# Fitting a nanobody to a Chitinimonas acetyltransferase

Our target is a protein N-acetyltransferase of the RimJ/RimL family, from Chitinimonas. The site we are looking at spans a helical face and several loops, with acidic, basic and hydrophobic side chains all on offer.

Here is the target: MPSEADTPPWLDSARLSLRRWRAGDLDAFCALTANPAVMRWVGDGSTLSRAQTALWIDKANANIARWGFGTHAVHECASQRIIGWAGLIRSSHTQGDSEAEIIYALAPTAWGQGYASELCQAIVSWAWAHSALEQILATLDPANLASQRVVEKCGFRHGGDHLDEDGLPESHYRLSRPGALRQR

And here is our starting binder, a nanobody of 125 residues: QVQLVETGGGLVQPGGSLRLSCTASGFIFSGASMNWVRQAPGKGLEWLSGISSNAYDTYYADSVKGRFTISRDNAKNTLYLQMNSLQPDDTAVYFCAKTKKLWEFILYGEGFDIWGQGTQVTVSS

Predicted starting complex, target first:
């Protein structure tokens, strides 16, 4: 059973709990970042070493401390296992303090159960209820049809295709805070 | 060919200022997060500062916050570092580096795929 003495979760959904990373989480995170199926749509698709994964934990926790959001560990409530990561980040695509980018990834054993849509909806609801964010972005490989479907179900609109730094296409999606667009 | 070229290093007295430039070619500069990293004599690499591709978000190591300012001009494919209040401990070779497209939020010591050759900055009286 996980310790009850730790920092409370960032947010909960019906079946999932999103929490800060703990020192003991490195092995679980390494299992995700070393898996090519998990990493296929992440960055350039490369898997990460243990050292790179440890640096990501440090950066993720620092970003949470800095902004009140970041990349969180996704715990499946039924199994108490870490099954992925999810959150909001500041990225090259975000402009100013009012924008963040949604990210998520899940272990293959967690696919096909509606978890990605559940995460996306829970994070969006948190952003509108508890942050000053006006816009949430999603940046997806055009070939990643599953994630495009997830964000579209959450109300994101395709905002155009752009080229990344290597000249490869990436699809940009955007979701605006309800009510902000009515003022424009 | 992918290339980063740093210029603007030199000898400066304590309390002085320098502006470093880094000119990029061979990739879409305006789509990449960029960084400054330094290596003091006999020391490891120290990440100093990062900037998002659209220049809106900037990041600084505590050791340089308030003294150094990162900026970029995407029309000129050029990254800048304005260094003020230089101290002898700032003596190092300064490199610009492109963030690998893993996660742009990983601006920490690793995850750079393209590096310049560096420019020497020496702070002494």
């Amino acid at each position: 059973m996980p310790s009850e003495a730790d920092t409370p979760p960032w947010l909960d959904s019906a079946r999932l709990s999103l929490r800060r990373w703990r020192a003991g989480d490195l092995d679980a995170f390494c299992a995700l970042t070393a898996n090519p199926a998990v990493m296929r749509w992440v960055g350039d698709g490369s898997t990460l070493s243990r050292a790179q994964t440890a640096l990501w934990i440090d950066k993720a926790n620092a970003n949470i401390a800095r902004w009140g959001f970041g990349t969180h560990a996704v715990h499946e409530c039924a199994s108490q296992r870490i099954i992925g990561w999810a959150g909001l980040i500041r990225s090259s695509h975000t402009q100013g303090d009012s924008e963040a980018e949604i990210i998520y990834a899940l272990a293959p054993t967690a696919w096909g159960q509606g978890y990605a849509s559940e995460l996306c909806q829970a994070i969006v609801s948190w952003a509108w209820a508890h942050s000053a964010l006006e816009q949430i972005l999603a940046t997806l490989d055009p070939a990643n049809l599953a994630s495009q479907r997830v964000v579209e179900k959450c109300g994101f609109r395709h905002g155009g295709d752009h080229l990344d730094e290597d000249g490869l296409p990436e699809s940009h999606y955007r979701l605006s805070r309800p009510g902000a667009l009515r003022q424009r | 060919q992918v290339q980063l070229v740093e210029t603007g290093g030199g000898l400066v007295q304590p309390g002085g200022s320098l502006r470093l430039s880094c000119t990029a070619s061979g990739f879409i500069f305006s789509g990449a997060s960029m960084n400054w990293v330094r290596q003091a004599p006999g020391k490891g690499l120290e990440w100093l500062s990062g900037i998002s591709s659209n220049a809106y978000d900037t990041y600084y190591a505590d050791s340089v916050k308030g003294r150094f300012t990162i900026s970029r001009d995407n029309a000129k494919n050029t990254l800048y570092l304005q260094m003020n209040s230089l101290q002898p401990d700032d003596t190092a070779v300064y490199f610009c580096a492109k963030t690998k497209k893993l996660w742009e939020f990983i601006l920490y010591g690793e995850g750079f795929d393209i590096w310049g050759q560096g420019t020497q900055v020496t702070v002494s009286s």

Numbering runs sequentially along each chain and follows no antibody scheme. Every structure and binding outcome here is a computer prediction, with nothing measured. In each round, we change the best design so far, the incumbent, and compare the variant with it.

## Round 1: Lys101 to Arg

Following Lys101 to Arg in the binder's CDR3, predicted binding is sharply reduced. The lysine forms salt bridges with the target's Asp164 and Glu170, and a backbone hydrogen bond with its Asp44. Arginine keeps the charge, yet yields no reliable complex, suggesting that its broader tip fits this acidic patch poorly.

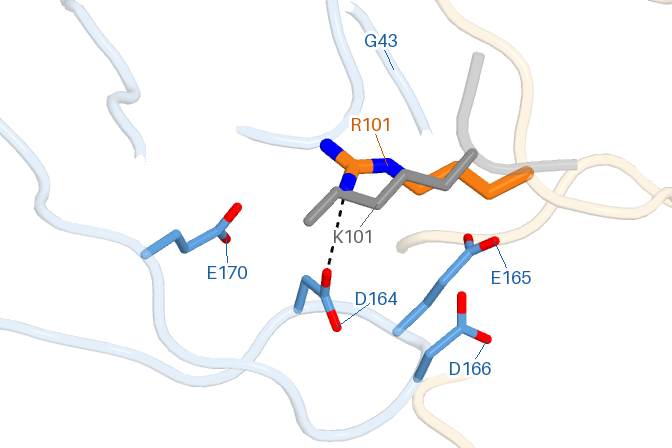
Lys101 to Arg, with the old side chain gray, the new one orange, and target residues including Asp164, Glu165 and Glu170 blue. Only one of the repeated predictions is pictured each time, with dashes for its possible hydrogen bonds; the text follows the consensus of the predictions, so the two can differ.

## Round 2: Asp57 to Arg

As far as predicted binding goes, Asp57 to Arg in CDR2 is detrimental. The aspartate pairs with the target's Arg90. We cannot place the variant with confidence, but it probably turns that attraction into repulsion between two positive charges.

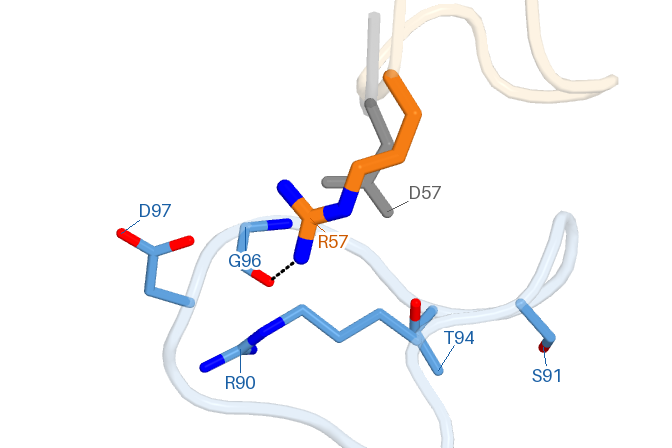
Asp57 to Arg, beside the target's Arg90, Ser91 and Thr94.

## Round 3: Tyr56 to Asn and Leu102 to Thr

Now, when it comes to Tyr56 to Asn with Leu102 to Thr, modelled binding gets worse. The CDR2 tyrosine rests against the target's Gln95 and Gly96, and the CDR3 leucine against its Leu48. Smaller, polar replacements may give up that packing, though their placement is uncertain and we cannot separate their effects.

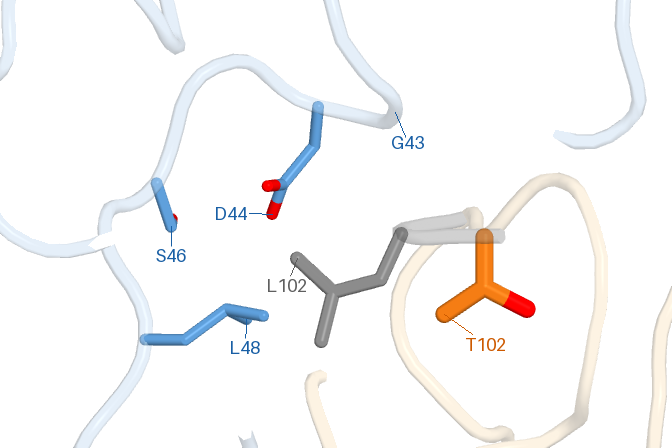
Leu102 to Thr, near the target's Gly43, Asp44 and Leu48.

## Round 4: Ala32 to Ser and Asp57 to Ser

After Ala32 to Ser and Asp57 to Ser, computed binding is greatly reduced. The alanine, in CDR1, sits against the target's Glu165, while the aspartate pairs with its Arg90. No dependable structure emerges. Serine cannot make that salt bridge, which is a plausible cost, but either substitution could contribute.

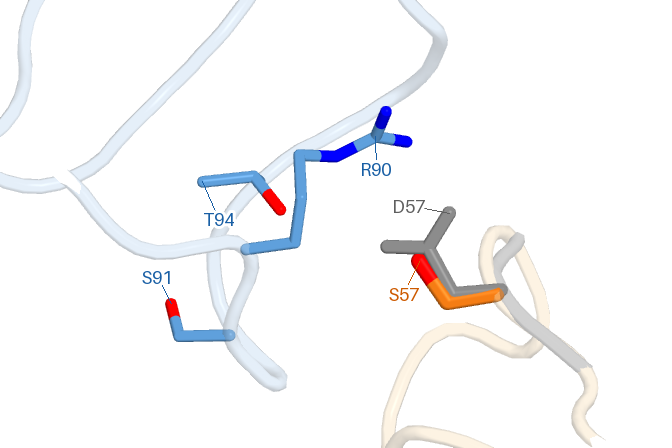
Asp57 to Ser, overlaid on the incumbent's pose, with the target's Arg90, Ser91 and Thr94.

## Round 5: Glu104 to Ser

For predicted binding, Glu104 to Ser in CDR3 is beneficial. The glutamate hydrogen-bonds to the target's Ser92, but also brings a negative charge close to its Glu165. Serine makes no lasting contact, and the binder's Lys101 gains a backbone hydrogen bond to that same Glu165. Relieving repulsion seems to be worth more than the lost bond. We carry Ser104 forward.

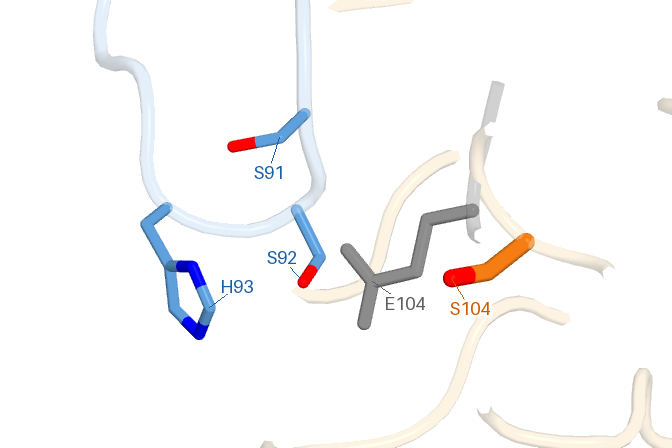
Glu104 to Ser, beside the target's Ser91, Ser92 and His93.

## Round 6: Gly31 to Tyr and Tyr108 to Lys

With Gly31 to Tyr and Tyr108 to Lys, modelled binding gets much worse. The CDR1 glycine just grazes the target's Glu165, and the CDR3 tyrosine's backbone bonds to its Lys59. Without a trustworthy structure, we can only suspect crowding by the new ring, repulsion between the lysines, or both.

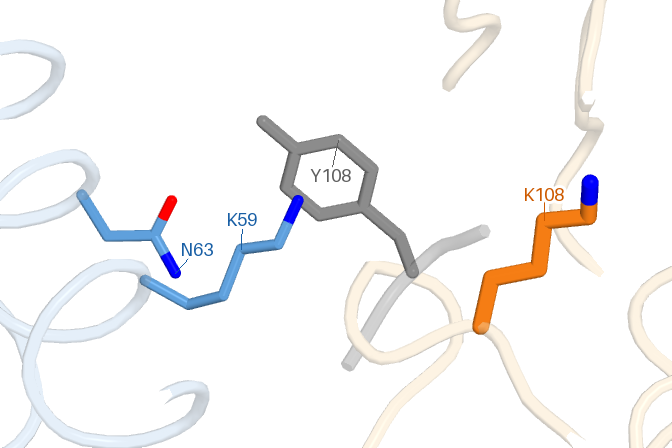
Tyr108 to Lys, overlaid on the incumbent's pose, with the target's Lys59 and Asn63.

## Round 7: Ser53 to Gly

Following Ser53 to Gly in CDR2, predicted binding is enhanced. The serine hydrogen-bonds to the backbone of the target's Ser92; glycine bonds to that residue through its own backbone. Meanwhile, the binder's Lys101 loses its recently gained backbone bond. Perhaps glycine's flexibility lets the two loops meet with less strain. Gly53 joins Ser104 in the incumbent.

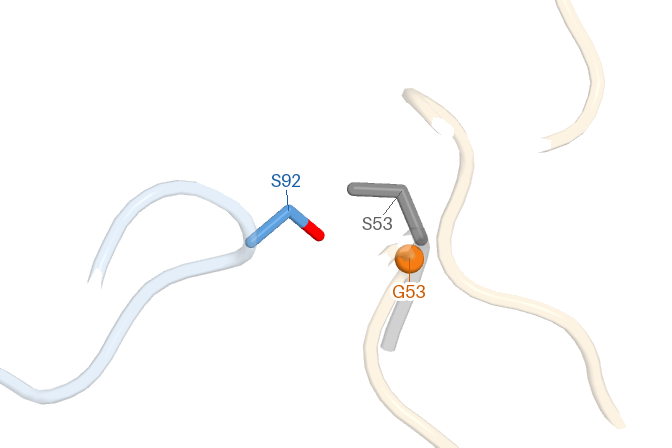
Ser53 to Gly, next to the target's Ser92.

## Round 8: Ala32 to Glu and Lys101 to Arg

As far as computed binding goes, Ala32 to Glu with Lys101 to Arg is highly detrimental. Both original residues lie against the target's Glu165, and the variant finds no convincing position. The new glutamate may be repelled there, but the arginine was already very costly alone, so we learn little about binder position 32.

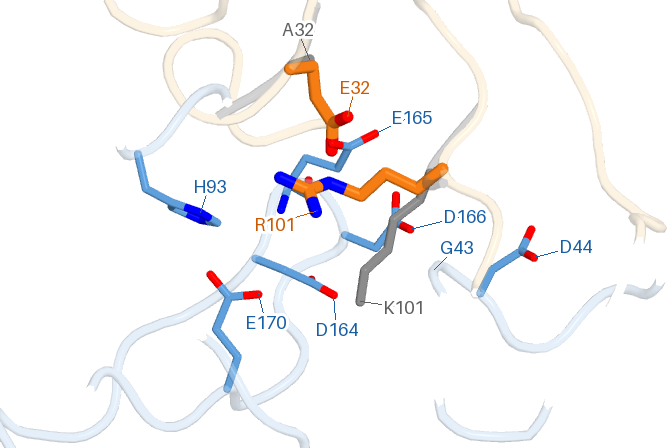
Ala32 to Glu and Lys101 to Arg, overlaid on the incumbent's pose, with the target's Asp44, Asp164 and Glu165.

## Round 9: Lys101 to Arg and Trp103 to Phe

When it comes to Lys101 to Arg with Trp103 to Phe, predicted binding gets far worse. In the incumbent's CDR3, the tryptophan has no consistent partner, whereas the lysine pairs with the target's Asp164. The new contacts are uncertain. Arginine is again the likelier cause, though the smaller ring is untested alone.

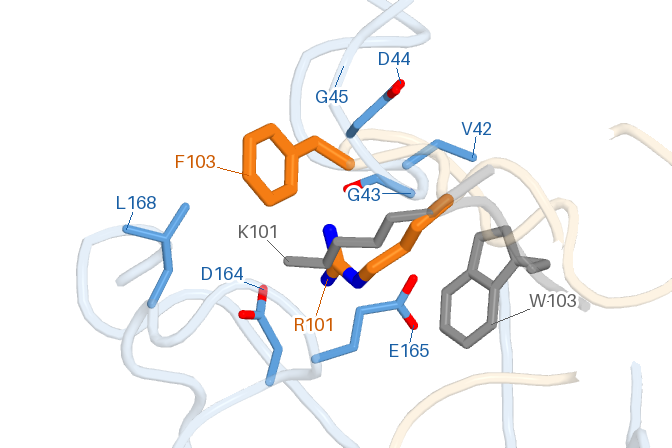
Lys101 to Arg and Trp103 to Phe, overlaid on the incumbent's pose, with the target's Val42, Gly43 and Asp164.

## Round 10: Ser52 to Asn and Thr99 to Arg

After Ser52 to Asn and Thr99 to Arg, modelled binding is steeply reduced. The CDR2 serine only brushes the target's Ser91 and Ser92, and the CDR3 threonine its Glu165. These faint contacts do not explain the drop, and the variant gives us no reliable structure to inspect.

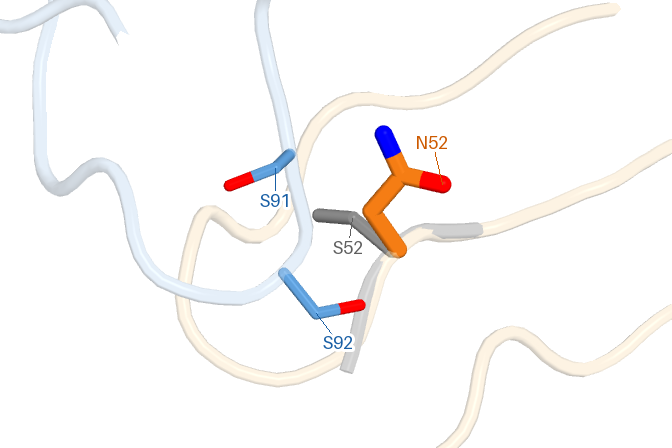
Ser52 to Asn, overlaid on the incumbent's pose, with the target's Ser91 and Ser92.

## Round 11: Phe27 to His and Ser52 to Leu

In terms of predicted binding, Phe27 to His with Ser52 to Leu is beneficial. In CDR1, histidine skims the target's Glu165 just as phenylalanine did. Leucine, however, packs against the target's Arg90 and Ser91, on a loop that serine hardly reached.

The neighbors adjust too. The binder's Gly31 gains a backbone bond to the target's Ser92, and the binder's Asn54 rearranges its hydrogen bonds along that loop, while its Ile28 and Tyr56 each lose a contact. Leucine filling a gap is a reasonable explanation, but neither substitution is tested alone. Both go forward.

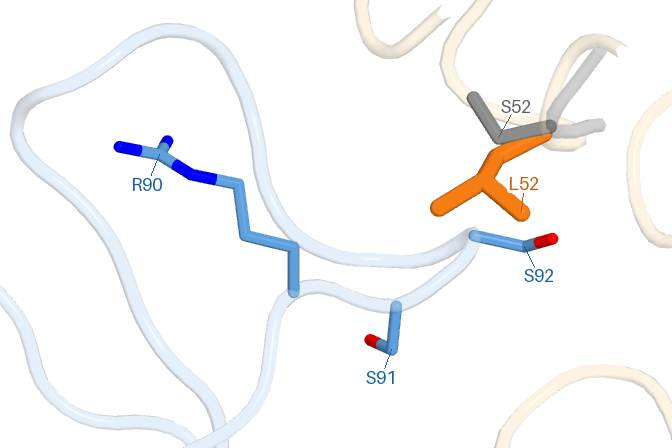
Ser52 to Leu, beside the target's Arg90, Ser91 and Ser92.

## Round 12: Leu107 to Phe

With Leu107 to Phe in CDR3, computed binding stays about where it was. Leucine leans on the target's helix at Leu55 and Lys59, while phenylalanine holds no stable contact. Elsewhere, the binder loses packing at the target's Gly43 and trades a salt bridge to its Asp44 for one to its Glu170. These changes may roughly cancel, and we keep leucine.

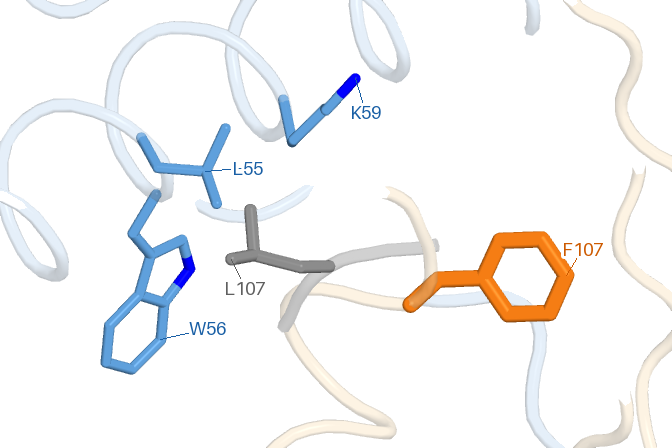
Leu107 to Phe, near the target's Leu55, Trp56 and Lys59.

## Round 13: Tyr56 to Ser

Following Tyr56 to Ser, predicted binding is greatly reduced. In this incumbent, the tyrosine covers the target's Gly96 and Asp97 and hydrogen-bonds to the latter. Serine keeps neither contact, and the binder shifts, losing CDR3 packing at the target's Gly43 and Leu48. A hydroxyl without the ring's reach and surface appears insufficient.

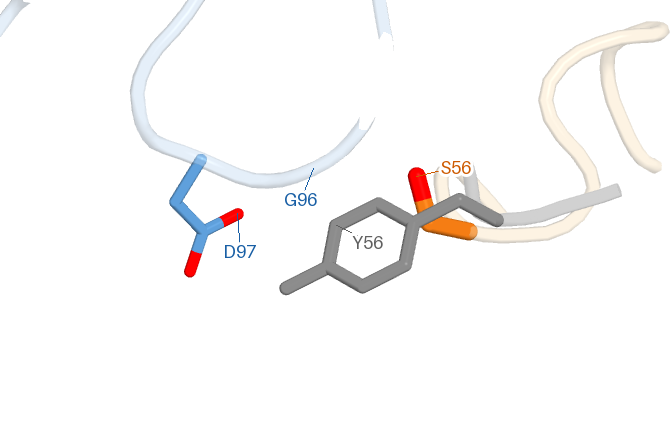
Tyr56 to Ser, with the target's Gly96 and Asp97.

## Round 14: Tyr56 to Gly

As far as modelled binding goes, Tyr56 to Gly is severely detrimental. Glycine has no side chain to offer the target's Gly96 and Asp97, and no clear binding arrangement emerges. That strengthens our inference that the tyrosine anchors CDR2.

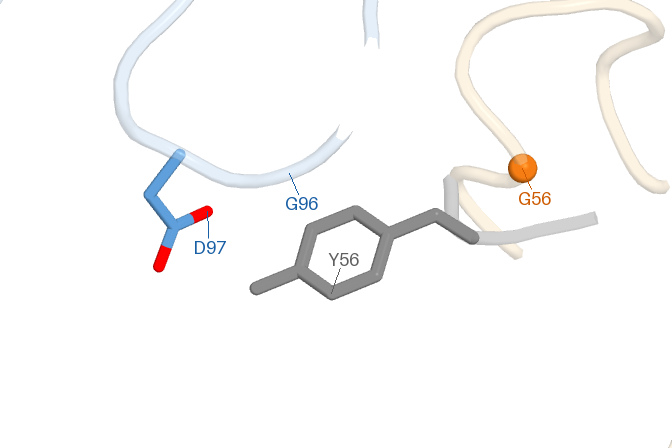
Tyr56 to Gly, overlaid on the incumbent's pose, with the target's Gly96 and Asp97.

## Round 15: Lys101 to Ala

Now, when it comes to Lys101 to Ala, predicted binding gets much worse. Lysine packs among the target's Gly43, Asp164 and Glu165, forming a salt bridge with the aspartate. Alanine lacks both reach and charge, and the variant cannot be placed reliably. Taken with arginine, this suggests that shape and charge both matter.

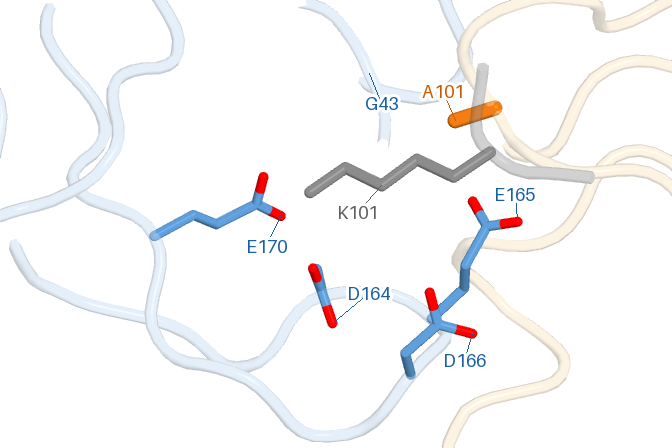
Lys101 to Ala, overlaid on the incumbent's pose, with the target's Gly43, Asp164 and Glu165.

## Round 16: Leu102 to Asn and Leu107 to Tyr

After Leu102 to Asn and Leu107 to Tyr, computed binding is essentially unaltered. Asparagine gives up leucine's hydrophobic contacts with the target's Val42 and Leu48, lying against its Gly43 and Asp44. Tyrosine keeps the target's Leu55 and Lys59, adds its Gln52 and Trp56, and bonds to that glutamine's backbone. A gain may be offsetting a loss; neither substitution is kept.

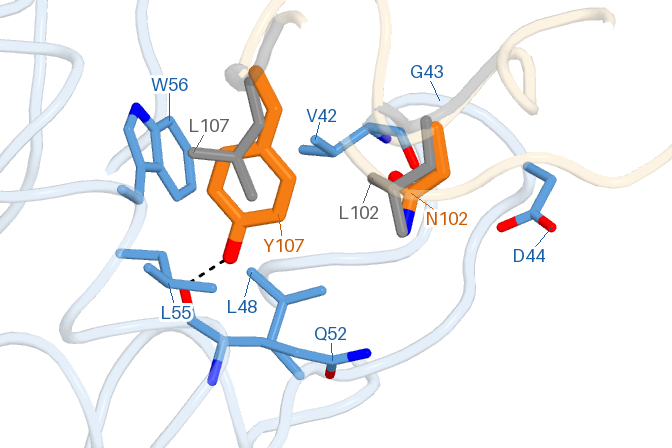
Leu102 to Asn and Leu107 to Tyr, with the target's Gly43, Leu48, Gln52 and Trp56.

## Round 17: Gly31 to Asn

For predicted binding, Gly31 to Asn is roughly neutral. Asparagine retains the backbone bond to the target's Ser92, hydrogen-bonds to the backbone of its Leu163 and rests against its Glu165. Elsewhere, the binder gains bonds to the target's Glu170 and Lys59 but loses a salt bridge to its Asp44 and some packing at its Val42. Extra contacts need not add up to an advantage, and glycine stays.

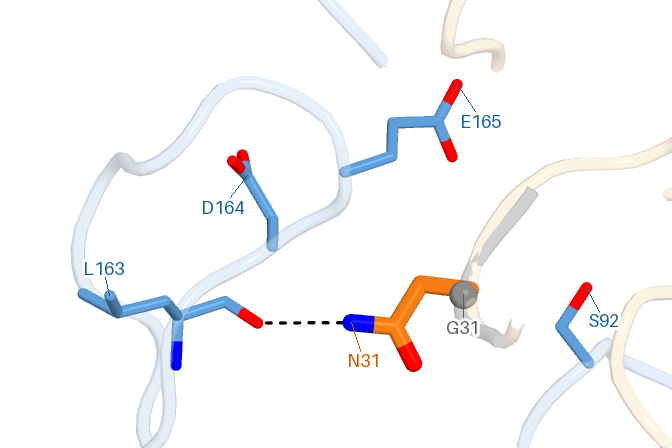
Gly31 to Asn, near the target's Ser92, Leu163 and Glu165.

## Round 18: Gly31 to Arg

With Gly31 to Arg, modelled binding gets far worse. Glycine needs only its backbone to engage the target's Ser92. You might expect the nearby acidic loop to welcome arginine, yet no credible complex results. Since asparagine is tolerated and the earlier pair containing tyrosine was not, space here may be limited.

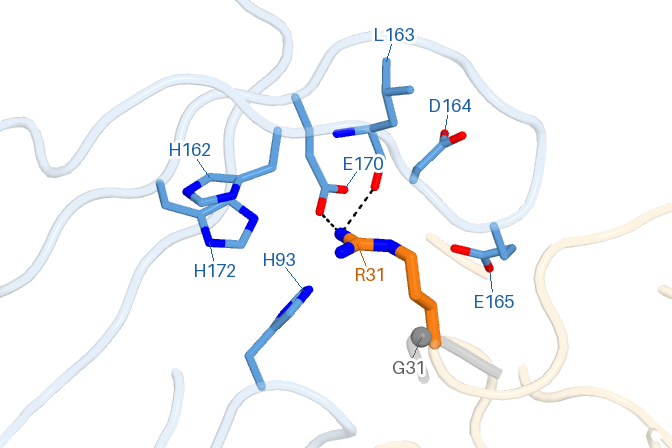
Gly31 to Arg, among the target's His93, Leu163, Asp164 and Glu170.

## What the target wants

The best design overall carries Phe27 to His, Ser52 to Leu, Ser53 to Gly and Glu104 to Ser. It is predicted to bind far better than the start, with moderate confidence in its modelled interface.

Here is its sequence: QVQLVETGGGLVQPGGSLRLSCTASGHIFSGASMNWVRQAPGKGLEWLSGILGNAYDTYYADSVKGRFTISRDNAKNTLYLQMNSLQPDDTAVYFCAKTKKLWSFILYGEGFDIWGQGTQVTVSS

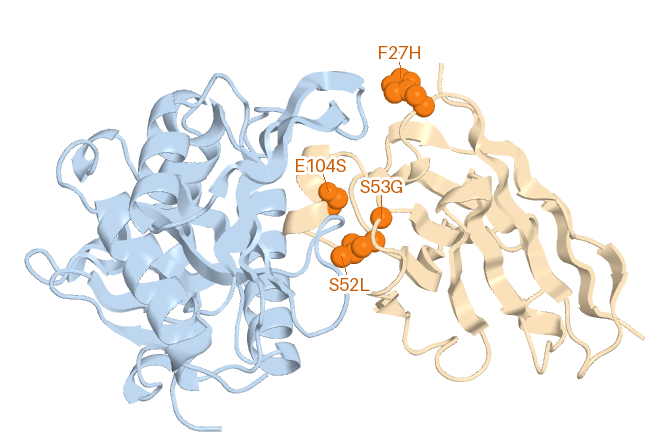
The whole final complex, with the target pale blue, the binder pale orange and side chains that differ from the start as orange spheres.

So what do the predictions favor? First, they favor positive charge facing the target's acidic loops. The binder's Lys98, Lys100 and Lys101 pair with the target's Glu165, Asp44 and Asp164, respectively. At binder position 101, neither arginine nor alanine can stand in for lysine.

Second, they favor a CDR2 fitted closely to the target loop running from Arg90 to Asp97. On the binder, that means tyrosine at 56, a negative charge at 57 and glycine at 53, with Asn54 supplying hydrogen bonds. Leucine at 52 adds packing, though we have seen it only alongside His27.

Third, the favored design lays hydrophobic CDR3 residues, including Leu102, Phe105, Ile106 and Leu107, across the target's Val42, Leu48, Leu55, Trp56 and Ile89. There is some latitude here, since binder position 107 also accepts an aromatic ring.

Finally, the predictions argue against bulky side chains at binder position 31, and against bringing like charges together, whether an acid at binder position 104 or an arginine at 57. Near the target's Glu165, a small neutral residue with no lasting contact can serve better than an acid that makes a hydrogen bond.